Interviewer: A tryptophan, the bulkiest of side chains, sits on a helical stretch of our target, a phage integrase from Pseudomonadota.

The target sequence is: MALSYVKVRAAQPEIKVYKLADDEGMVLLVHPNGSKYWRLRYRFGGKEKILALGKYSEVSLADARARRDEARKLLAIWKVAPKYFPIMNS

The starting binder is a nanobody, numbered sequentially along its chain: EVQLVESGGGLVQPGRSLTLSCAASGFTFEKYYMGWYRQAPGKQRELVAAISKRLAFYADSVKGRFTISRDNAKNSIYLQMNSLRPEDTALYYCAAFGGGRLGLTEYWGQGTQVTVSS

Predicted complex (target, then binder):
Amino acid sequence: MALSYVKVRAAQPEIKVYKLADDEGMVLLVHPNGSKYWRLRYRFGGKEKILALGKYSEVSLADARARRDEARKLLAIWKVAPKYFPIMNS
Amino acid sequence: EVQLVESGGGLVQPGRSLTLSCAASGFTFEKYYMGWYRQAPGKQRELVAAISKRLAFYADSVKGRFTISRDNAKNSIYLQMNSLRPEDTALYYCAAFGGGRLGLTEYWGQGTQVTVSS
Repeated sequence: MALSYVKVRAAQPEIKVYKLADDEGMVLLVHPNGSKYWRLRYRFGGKEKILALGKYSEVSLADARARRDEARKLLAIWKVAPKYFPIMNS
Repeated sequence: EVQLVESGGGLVQPGRSLTLSCAASGFTFEKYYMGWYRQAPGKQRELVAAISKRLAFYADSVKGRFTISRDNAKNSIYLQMNSLRPEDTALYYCAAFGGGRLGLTEYWGQGTQVTVSS
């Protein structure tokens, strides 16, 4: 289920860090100190990795989604870039 | 006409720092994803760091030591390279991709040599 602005704002800190899922690999990490961080899970080179997308509320839900989409595009380019770039030996 | 001009390479001792610069012209800089790639002799070209408008990515081998940045006012990207190792020796290329009205457009610089040795 996708997050909403209300759910993001209302998320309360707990004793342990926890995560609330949005779509396409993005999560909101809620730290016990009350801080909230946008993270993107992705795979690269067969390994699962995490990209920080920013801190709520400096980065809104809409901005985090835009950054997720930007990151997914950059990762796609990065993954195929060696195939499209010729070897330059001159 | 598109140009990407790298500078700042040189010979340095292990553990030292260098800053590479890439000046771009001939395209709408803000719309392009930019990156640094490197190629050691006999090896394939590999990604070092890439930067979009808001996000930066790093190869595992340089994460924590290298920092990519961009200055849209100067149409430039930079690579701050700290704690250099002999394995970082390579020809370093600036690249631009993902721009234009339709599809991807790819541009490469001629490279700047970084040599790390005792």

How are candidates judged?

Designer: Each is compared with the incumbent, the best design so far. All structures and binding outcomes here are computed, not measured.

Interviewer: Is Y33M, in the binder's CDR1 loop, bad news for binding?

Designer: Neither good nor bad, by prediction. A flexible thioether replaces an aromatic ring, but neither version has a reliable placement on the target. The starting design remains the incumbent.

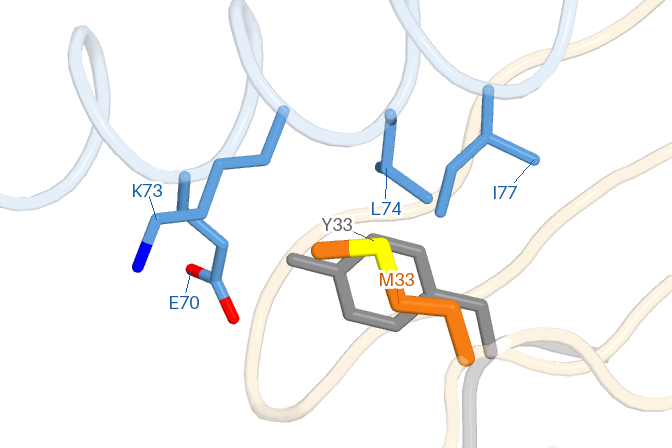
Y33M, with the old side chain gray, the new one orange, and target E70, K73, L74 and I77 blue. These views use one predicted model apiece and draw its polar contacts as dashes; only those that persist from model to model count as bonds in the text.

Interviewer: Does S52T, in CDR2, bind better or worse?

Designer: About the same, as modelled. Threonine keeps the hydroxyl and adds a methyl, and the binder's position stays uncertain.

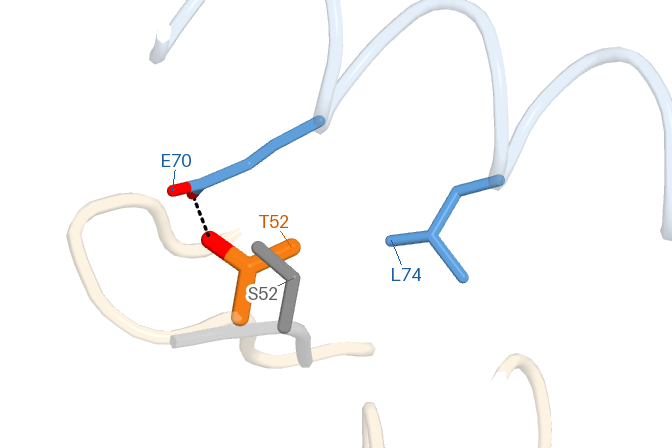
S52T with target E70 and L74.

Interviewer: How does F97Y, in CDR3, compare in affinity?

Designer: It closely matches the incumbent's predicted affinity. Adding a hydroxyl to the ring produces no dependable interface.

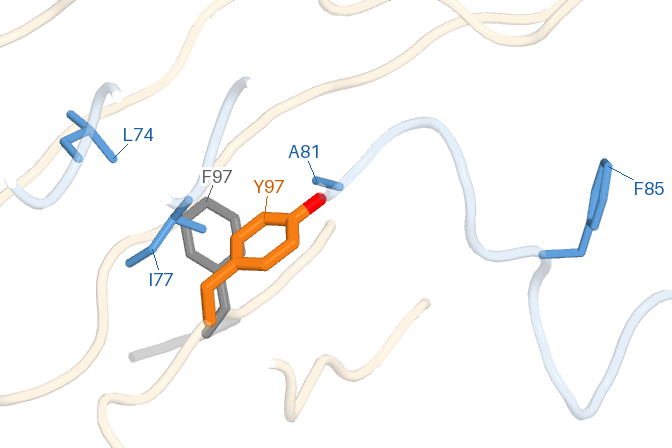
F97Y with target L74, I77, A81 and F85.

Interviewer: What happens with E106M, also in CDR3?

Designer: Computed binding is roughly unchanged. Trading a negative charge for a nonpolar chain leaves the docking unresolved.

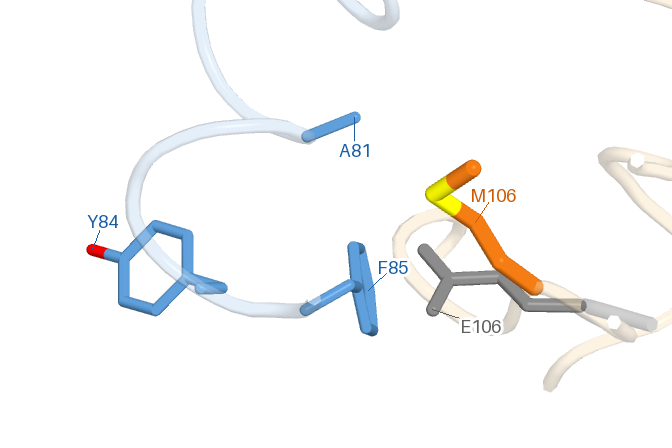
E106M with target A81, Y84 and F85.

Interviewer: Does R54K, in CDR2, hurt binding?

Designer: No, it is predicted to be neutral. Lysine keeps the positive charge, and there are no trustworthy contacts to compare.

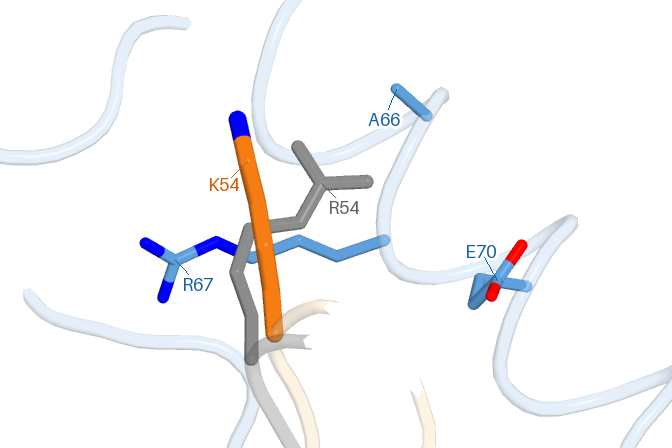
R54K with target A66, R67 and E70.

Interviewer: Is R54V better or worse?

Designer: Neither, in the prediction. A short, uncharged side chain does no more than lysine to settle the binder.

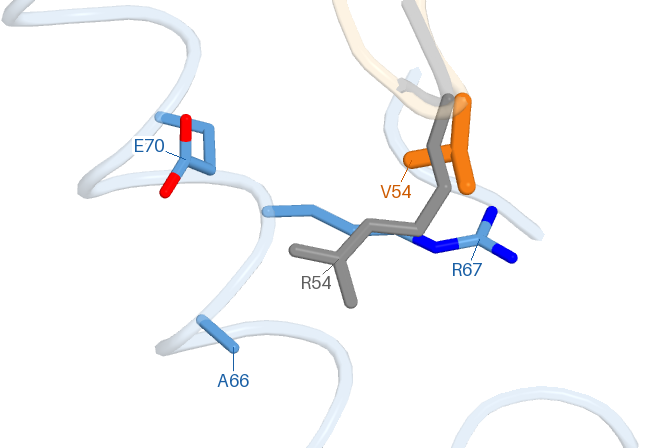
R54V with target A66, R67 and E70.

Interviewer: How does F97M compare with the incumbent?

Designer: Their expected binding is similar. Replacing this CDR3 ring with a flexible chain still gives no clear placement, so the starting sequence stands.

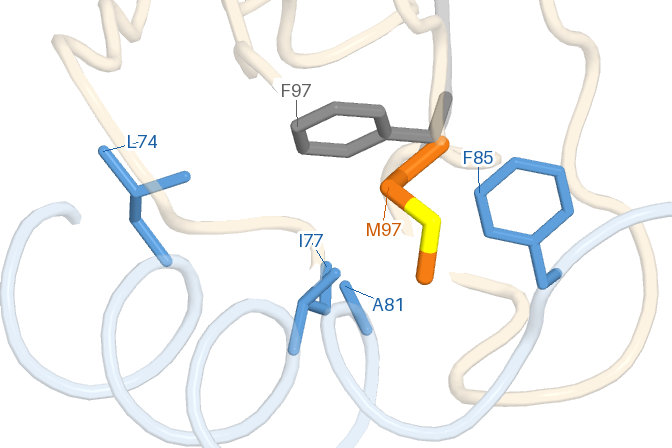
F97M with target L74, I77, A81 and F85.

Interviewer: What happens if we go with F57M, in CDR2?

Designer: Predicted binding improves greatly, and this becomes the incumbent. The binder now has a defined pose, with its M57 nestled against target Y42, L51, A71, L74, L75 and W78. That largely hydrophobic patch lies where a helix meets strands. Methionine can plausibly bend into a space that a rigid phenyl ring fits poorly.

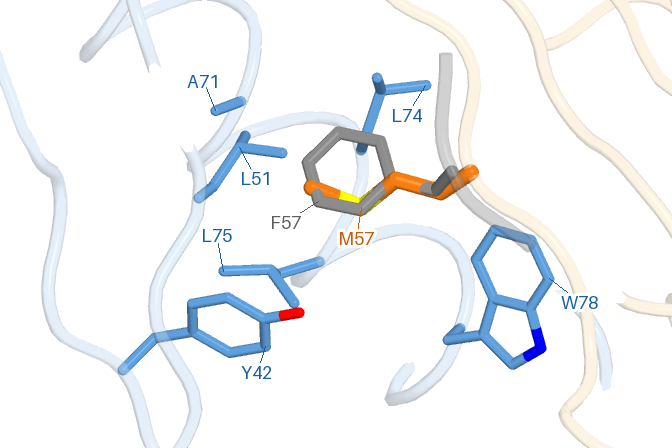
F57M with target Y42, L51, A71, L74, L75 and W78.

Interviewer: Is G99A, in CDR3, bad news?

Designer: Yes, modelled binding weakens, so glycine stays. It only grazes target K73, and alanine makes no consistent contact. So small a loss hardly explains the result; the loop may need glycine's backbone freedom.

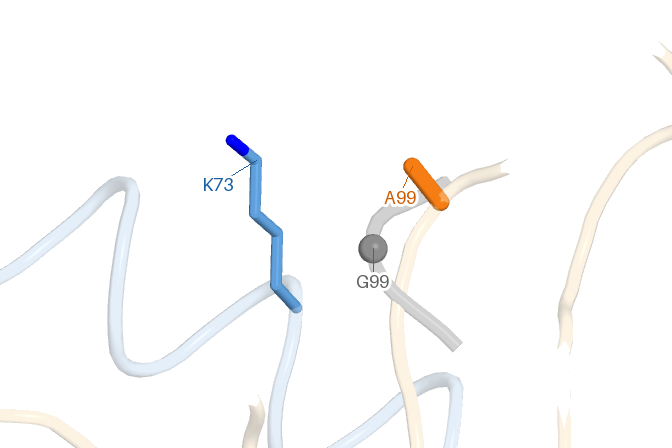
G99A with target K73.

Interviewer: I'm deciding whether to order L55V, in CDR2. Does it bind better or worse?

Designer: Better, by prediction, and it joins F57M in the incumbent. Leucine rests against target R67, E70 and A71, whereas valine meets R67, A71 and L74. Elsewhere, binder L47 gains target A81, binder R54 gains target R67, and binder M57 exchanges target A71 for Y42, while binder T105 loses target F85. The shorter branch may let the loop seat better against the helix.

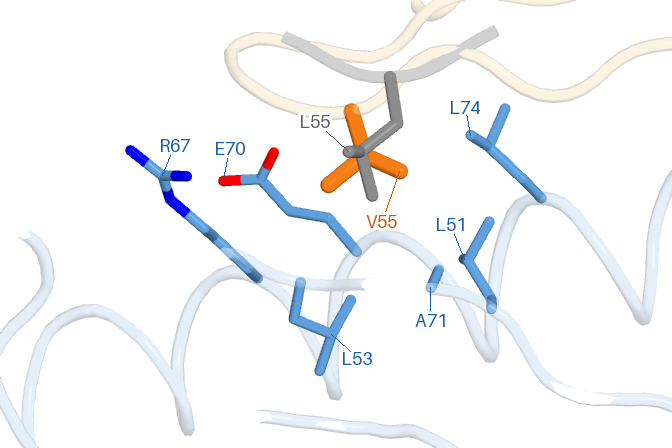
L55V with target R67, E70, A71 and L74.

Interviewer: How does S52A compare in affinity?

Designer: It is computed to match the incumbent and is not kept. Alanine loses serine's hydrogen bond to target E70 but retains the packing against E70 and L74. The backbone of binder V55 gains a hydrogen bond to that glutamate, which may compensate.

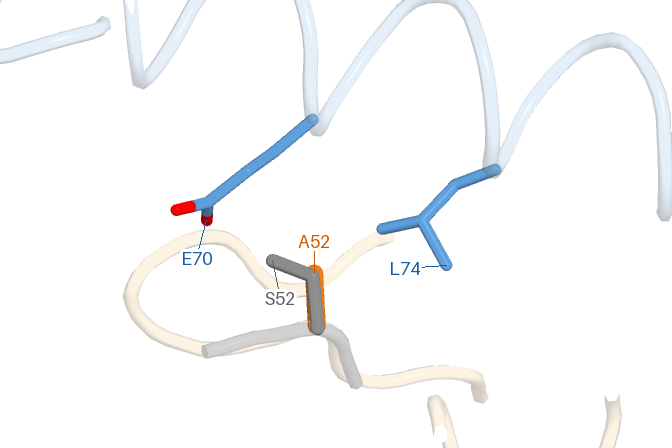
S52A with target E70 and L74.

Interviewer: What happens with A56Y, in CDR2?

Designer: Predicted binding gets weaker, so alanine stays. It brushes target L51, while tyrosine only brushes target L74, and neighbouring binder M57 loses its contact with target Y42. The ring seems to disturb useful packing while adding little.

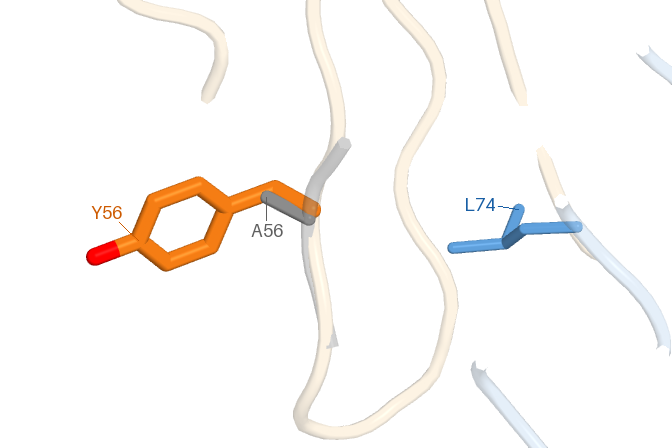
A56Y with target L74.

Interviewer: Is G100L, in CDR3, bad for binding?

Designer: Neither good nor bad, as modelled, and the incumbent holds. Glycine skims target K73, and leucine finds no lasting partner, so its extra hydrophobic surface apparently goes unused.

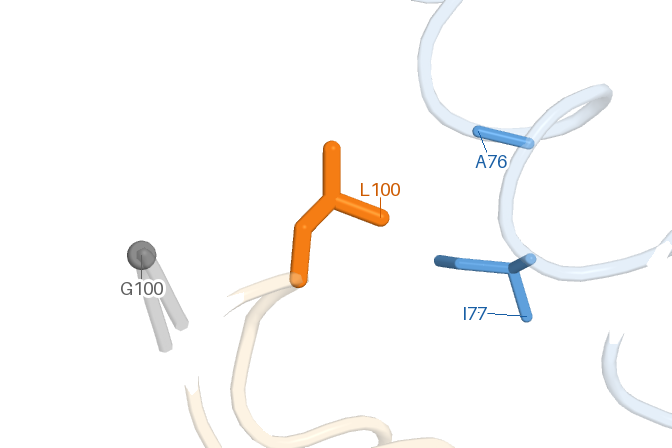
G100L with target A76 and I77, the old binder laid onto the new pose.

Interviewer: Does I51T, in CDR2, bind better or worse?

Designer: About the same in the prediction, so isoleucine stays. Both side chains scarcely reach target L74, which may be why added polarity matters little. Binder S52 loses its packing against that leucine without evident cost.

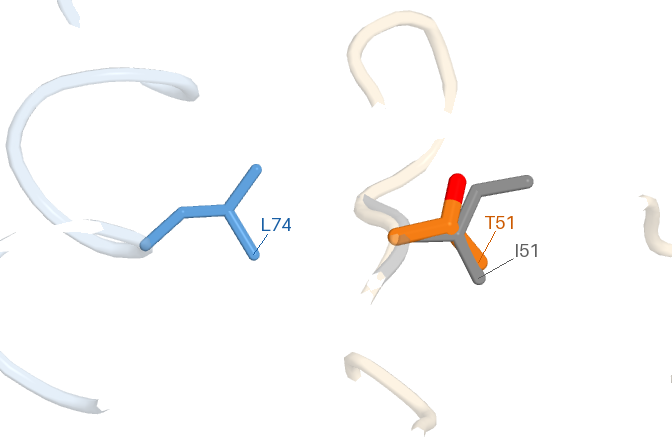
I51T with target L74.

Interviewer: How does K53R, in the same loop, compare?

Designer: Its expected affinity is close to the incumbent's, and it is not adopted. Either positive side chain makes only glancing contact with target E70. Binder T105 regains target F85, with no clear benefit.

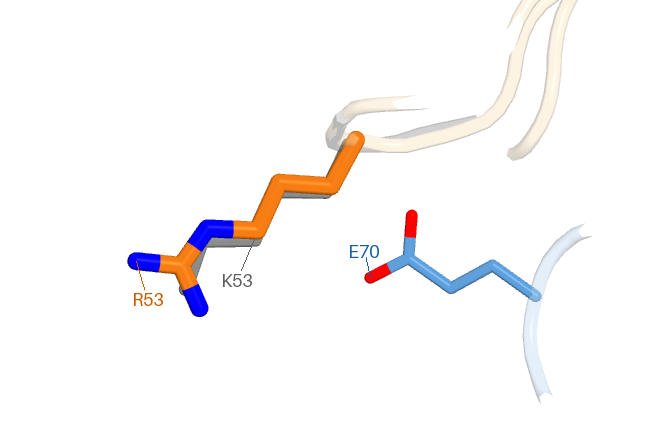
K53R with target E70.

Interviewer: What happens if we go with V55A?

Designer: Computed binding drops, and valine stays. Valine touches target R67, A71 and L74, while alanine touches E70 and A71. Since leucine also trails valine, this position seems to prefer an intermediate size, and only valine packs against target L74.

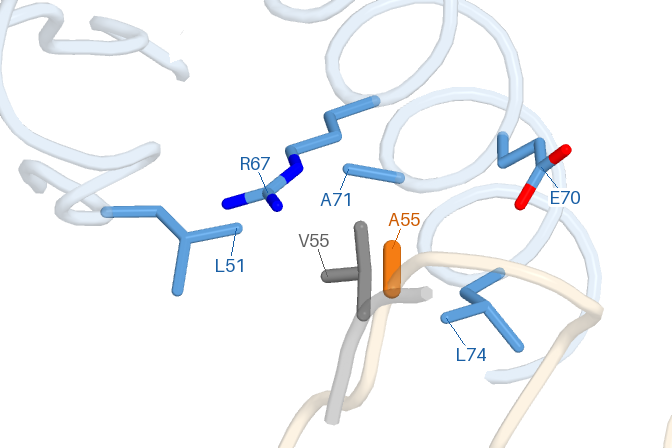
V55A with target R67, E70, A71 and L74.

Interviewer: Is A50T, in CDR2, bad news?

Designer: No, the prediction is good news, and the mutation is carried forward. Alanine already lies against target W78; threonine keeps that packing and adds a hydrogen bond, presumably with the indole NH. Binder Y37 switches from packing against target A81 to hydrogen bonding with its backbone, binder L47 moves from target A81 to P82, and binder M57 regains target A71. The new bonds probably contribute, though the repacking may too.

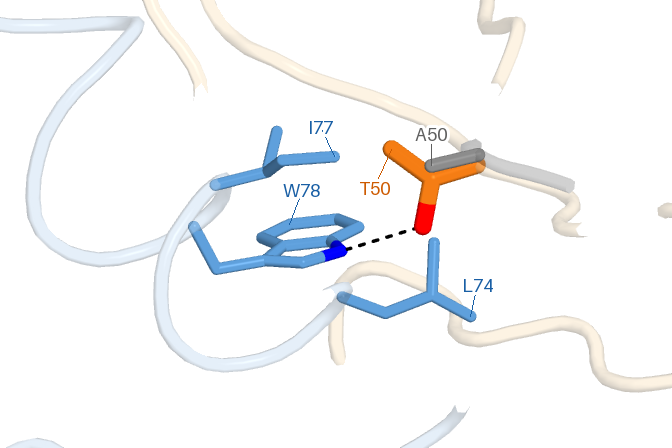
A50T with target L74, I77 and W78.

Interviewer: Would S52R bind better or worse?

Designer: Far worse, by prediction, so serine stays. Serine hydrogen bonds to target E70 and fits against E70 and L74; with arginine, the binder has no reliable placement. Alanine is tolerated here, so crowding is a likelier cause than the lost hydroxyl, despite the opposite charge nearby.

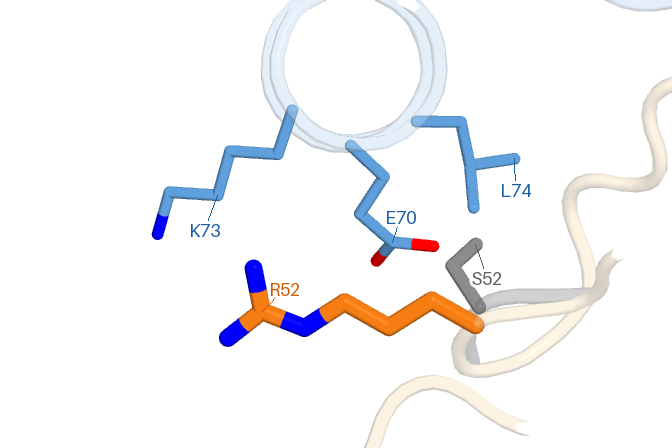
S52R laid onto the earlier design's pose, with target E70, K73 and L74.

Interviewer: How does T50R compare with the incumbent?

Designer: Its predicted affinity falls far short, and threonine stays. The hydrogen bond and packing with target W78 give way to an uncertain docking. A site that accepts alanine and prefers threonine probably lacks room for a long, charged chain.

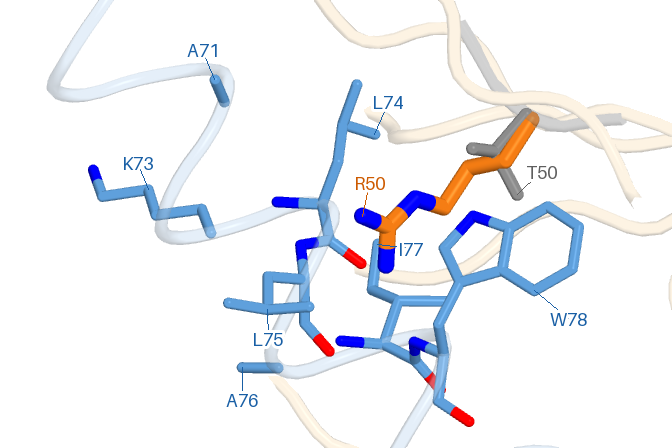
T50R laid onto the earlier design's pose, with target L74, L75, I77 and W78.

Interviewer: Which candidate is best overall?

Designer: F57M+L55V+A50T, which is predicted to bind far better than the start, with a confidently modelled interface.

Its sequence is: EVQLVESGGGLVQPGRSLTLSCAASGFTFEKYYMGWYRQAPGKQRELVATISKRVAMYADSVKGRFTISRDNAKNSIYLQMNSLRPEDTALYYCAAFGGGRLGLTEYWGQGTQVTVSS

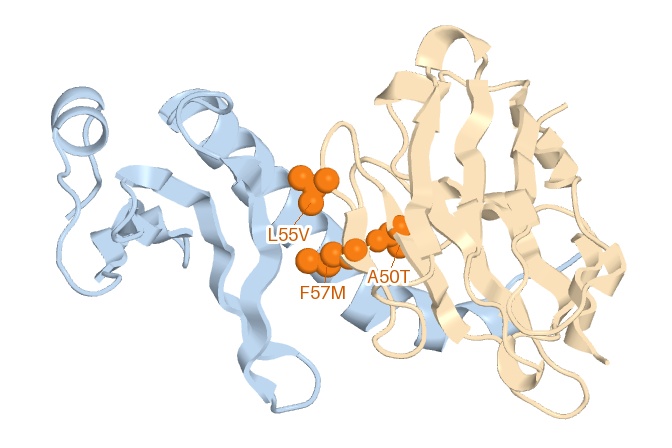
The whole complex, with the target pale blue, the binder pale orange and the F57M+L55V+A50T side chains as orange spheres.

Interviewer: What does this target want from a binder?

Designer: The predictions favor a closely fitted CDR2 against the helix bearing target L74 and W78. On the binder, that means flexible, hydrophobic methionine at 57, compact valine at 55, threonine at 50 to hydrogen bond with the tryptophan, and a small residue at 52.

Polar contacts border that core in the model. Binder R54 forms salt bridges with target D63 and E70, and the backbones of binder K53 and R54 hydrogen bond to that glutamate. Binder D60 pairs with target K49, although binder K63 puts a like charge nearby.

Aromatic and nonpolar packing extends the interface. Binder Y33 and F97 cover target I77, and binder L104 meets target Y84. In the binder's framework, L47 lies against target W78 and P82, while binder Y37, R45 and W108 gather around target F85. The neutral mutations at binder 33, 54 and 97 all come before a defined pose exists, so they do not show that those positions are free to change.

The predictions argue against arginine at binder 50 or 52, tyrosine at 56, leucine or alanine at 55, phenylalanine at 57 and alanine at 99. Near the core, they favor side chains that fit the available space over extra bulk or charge.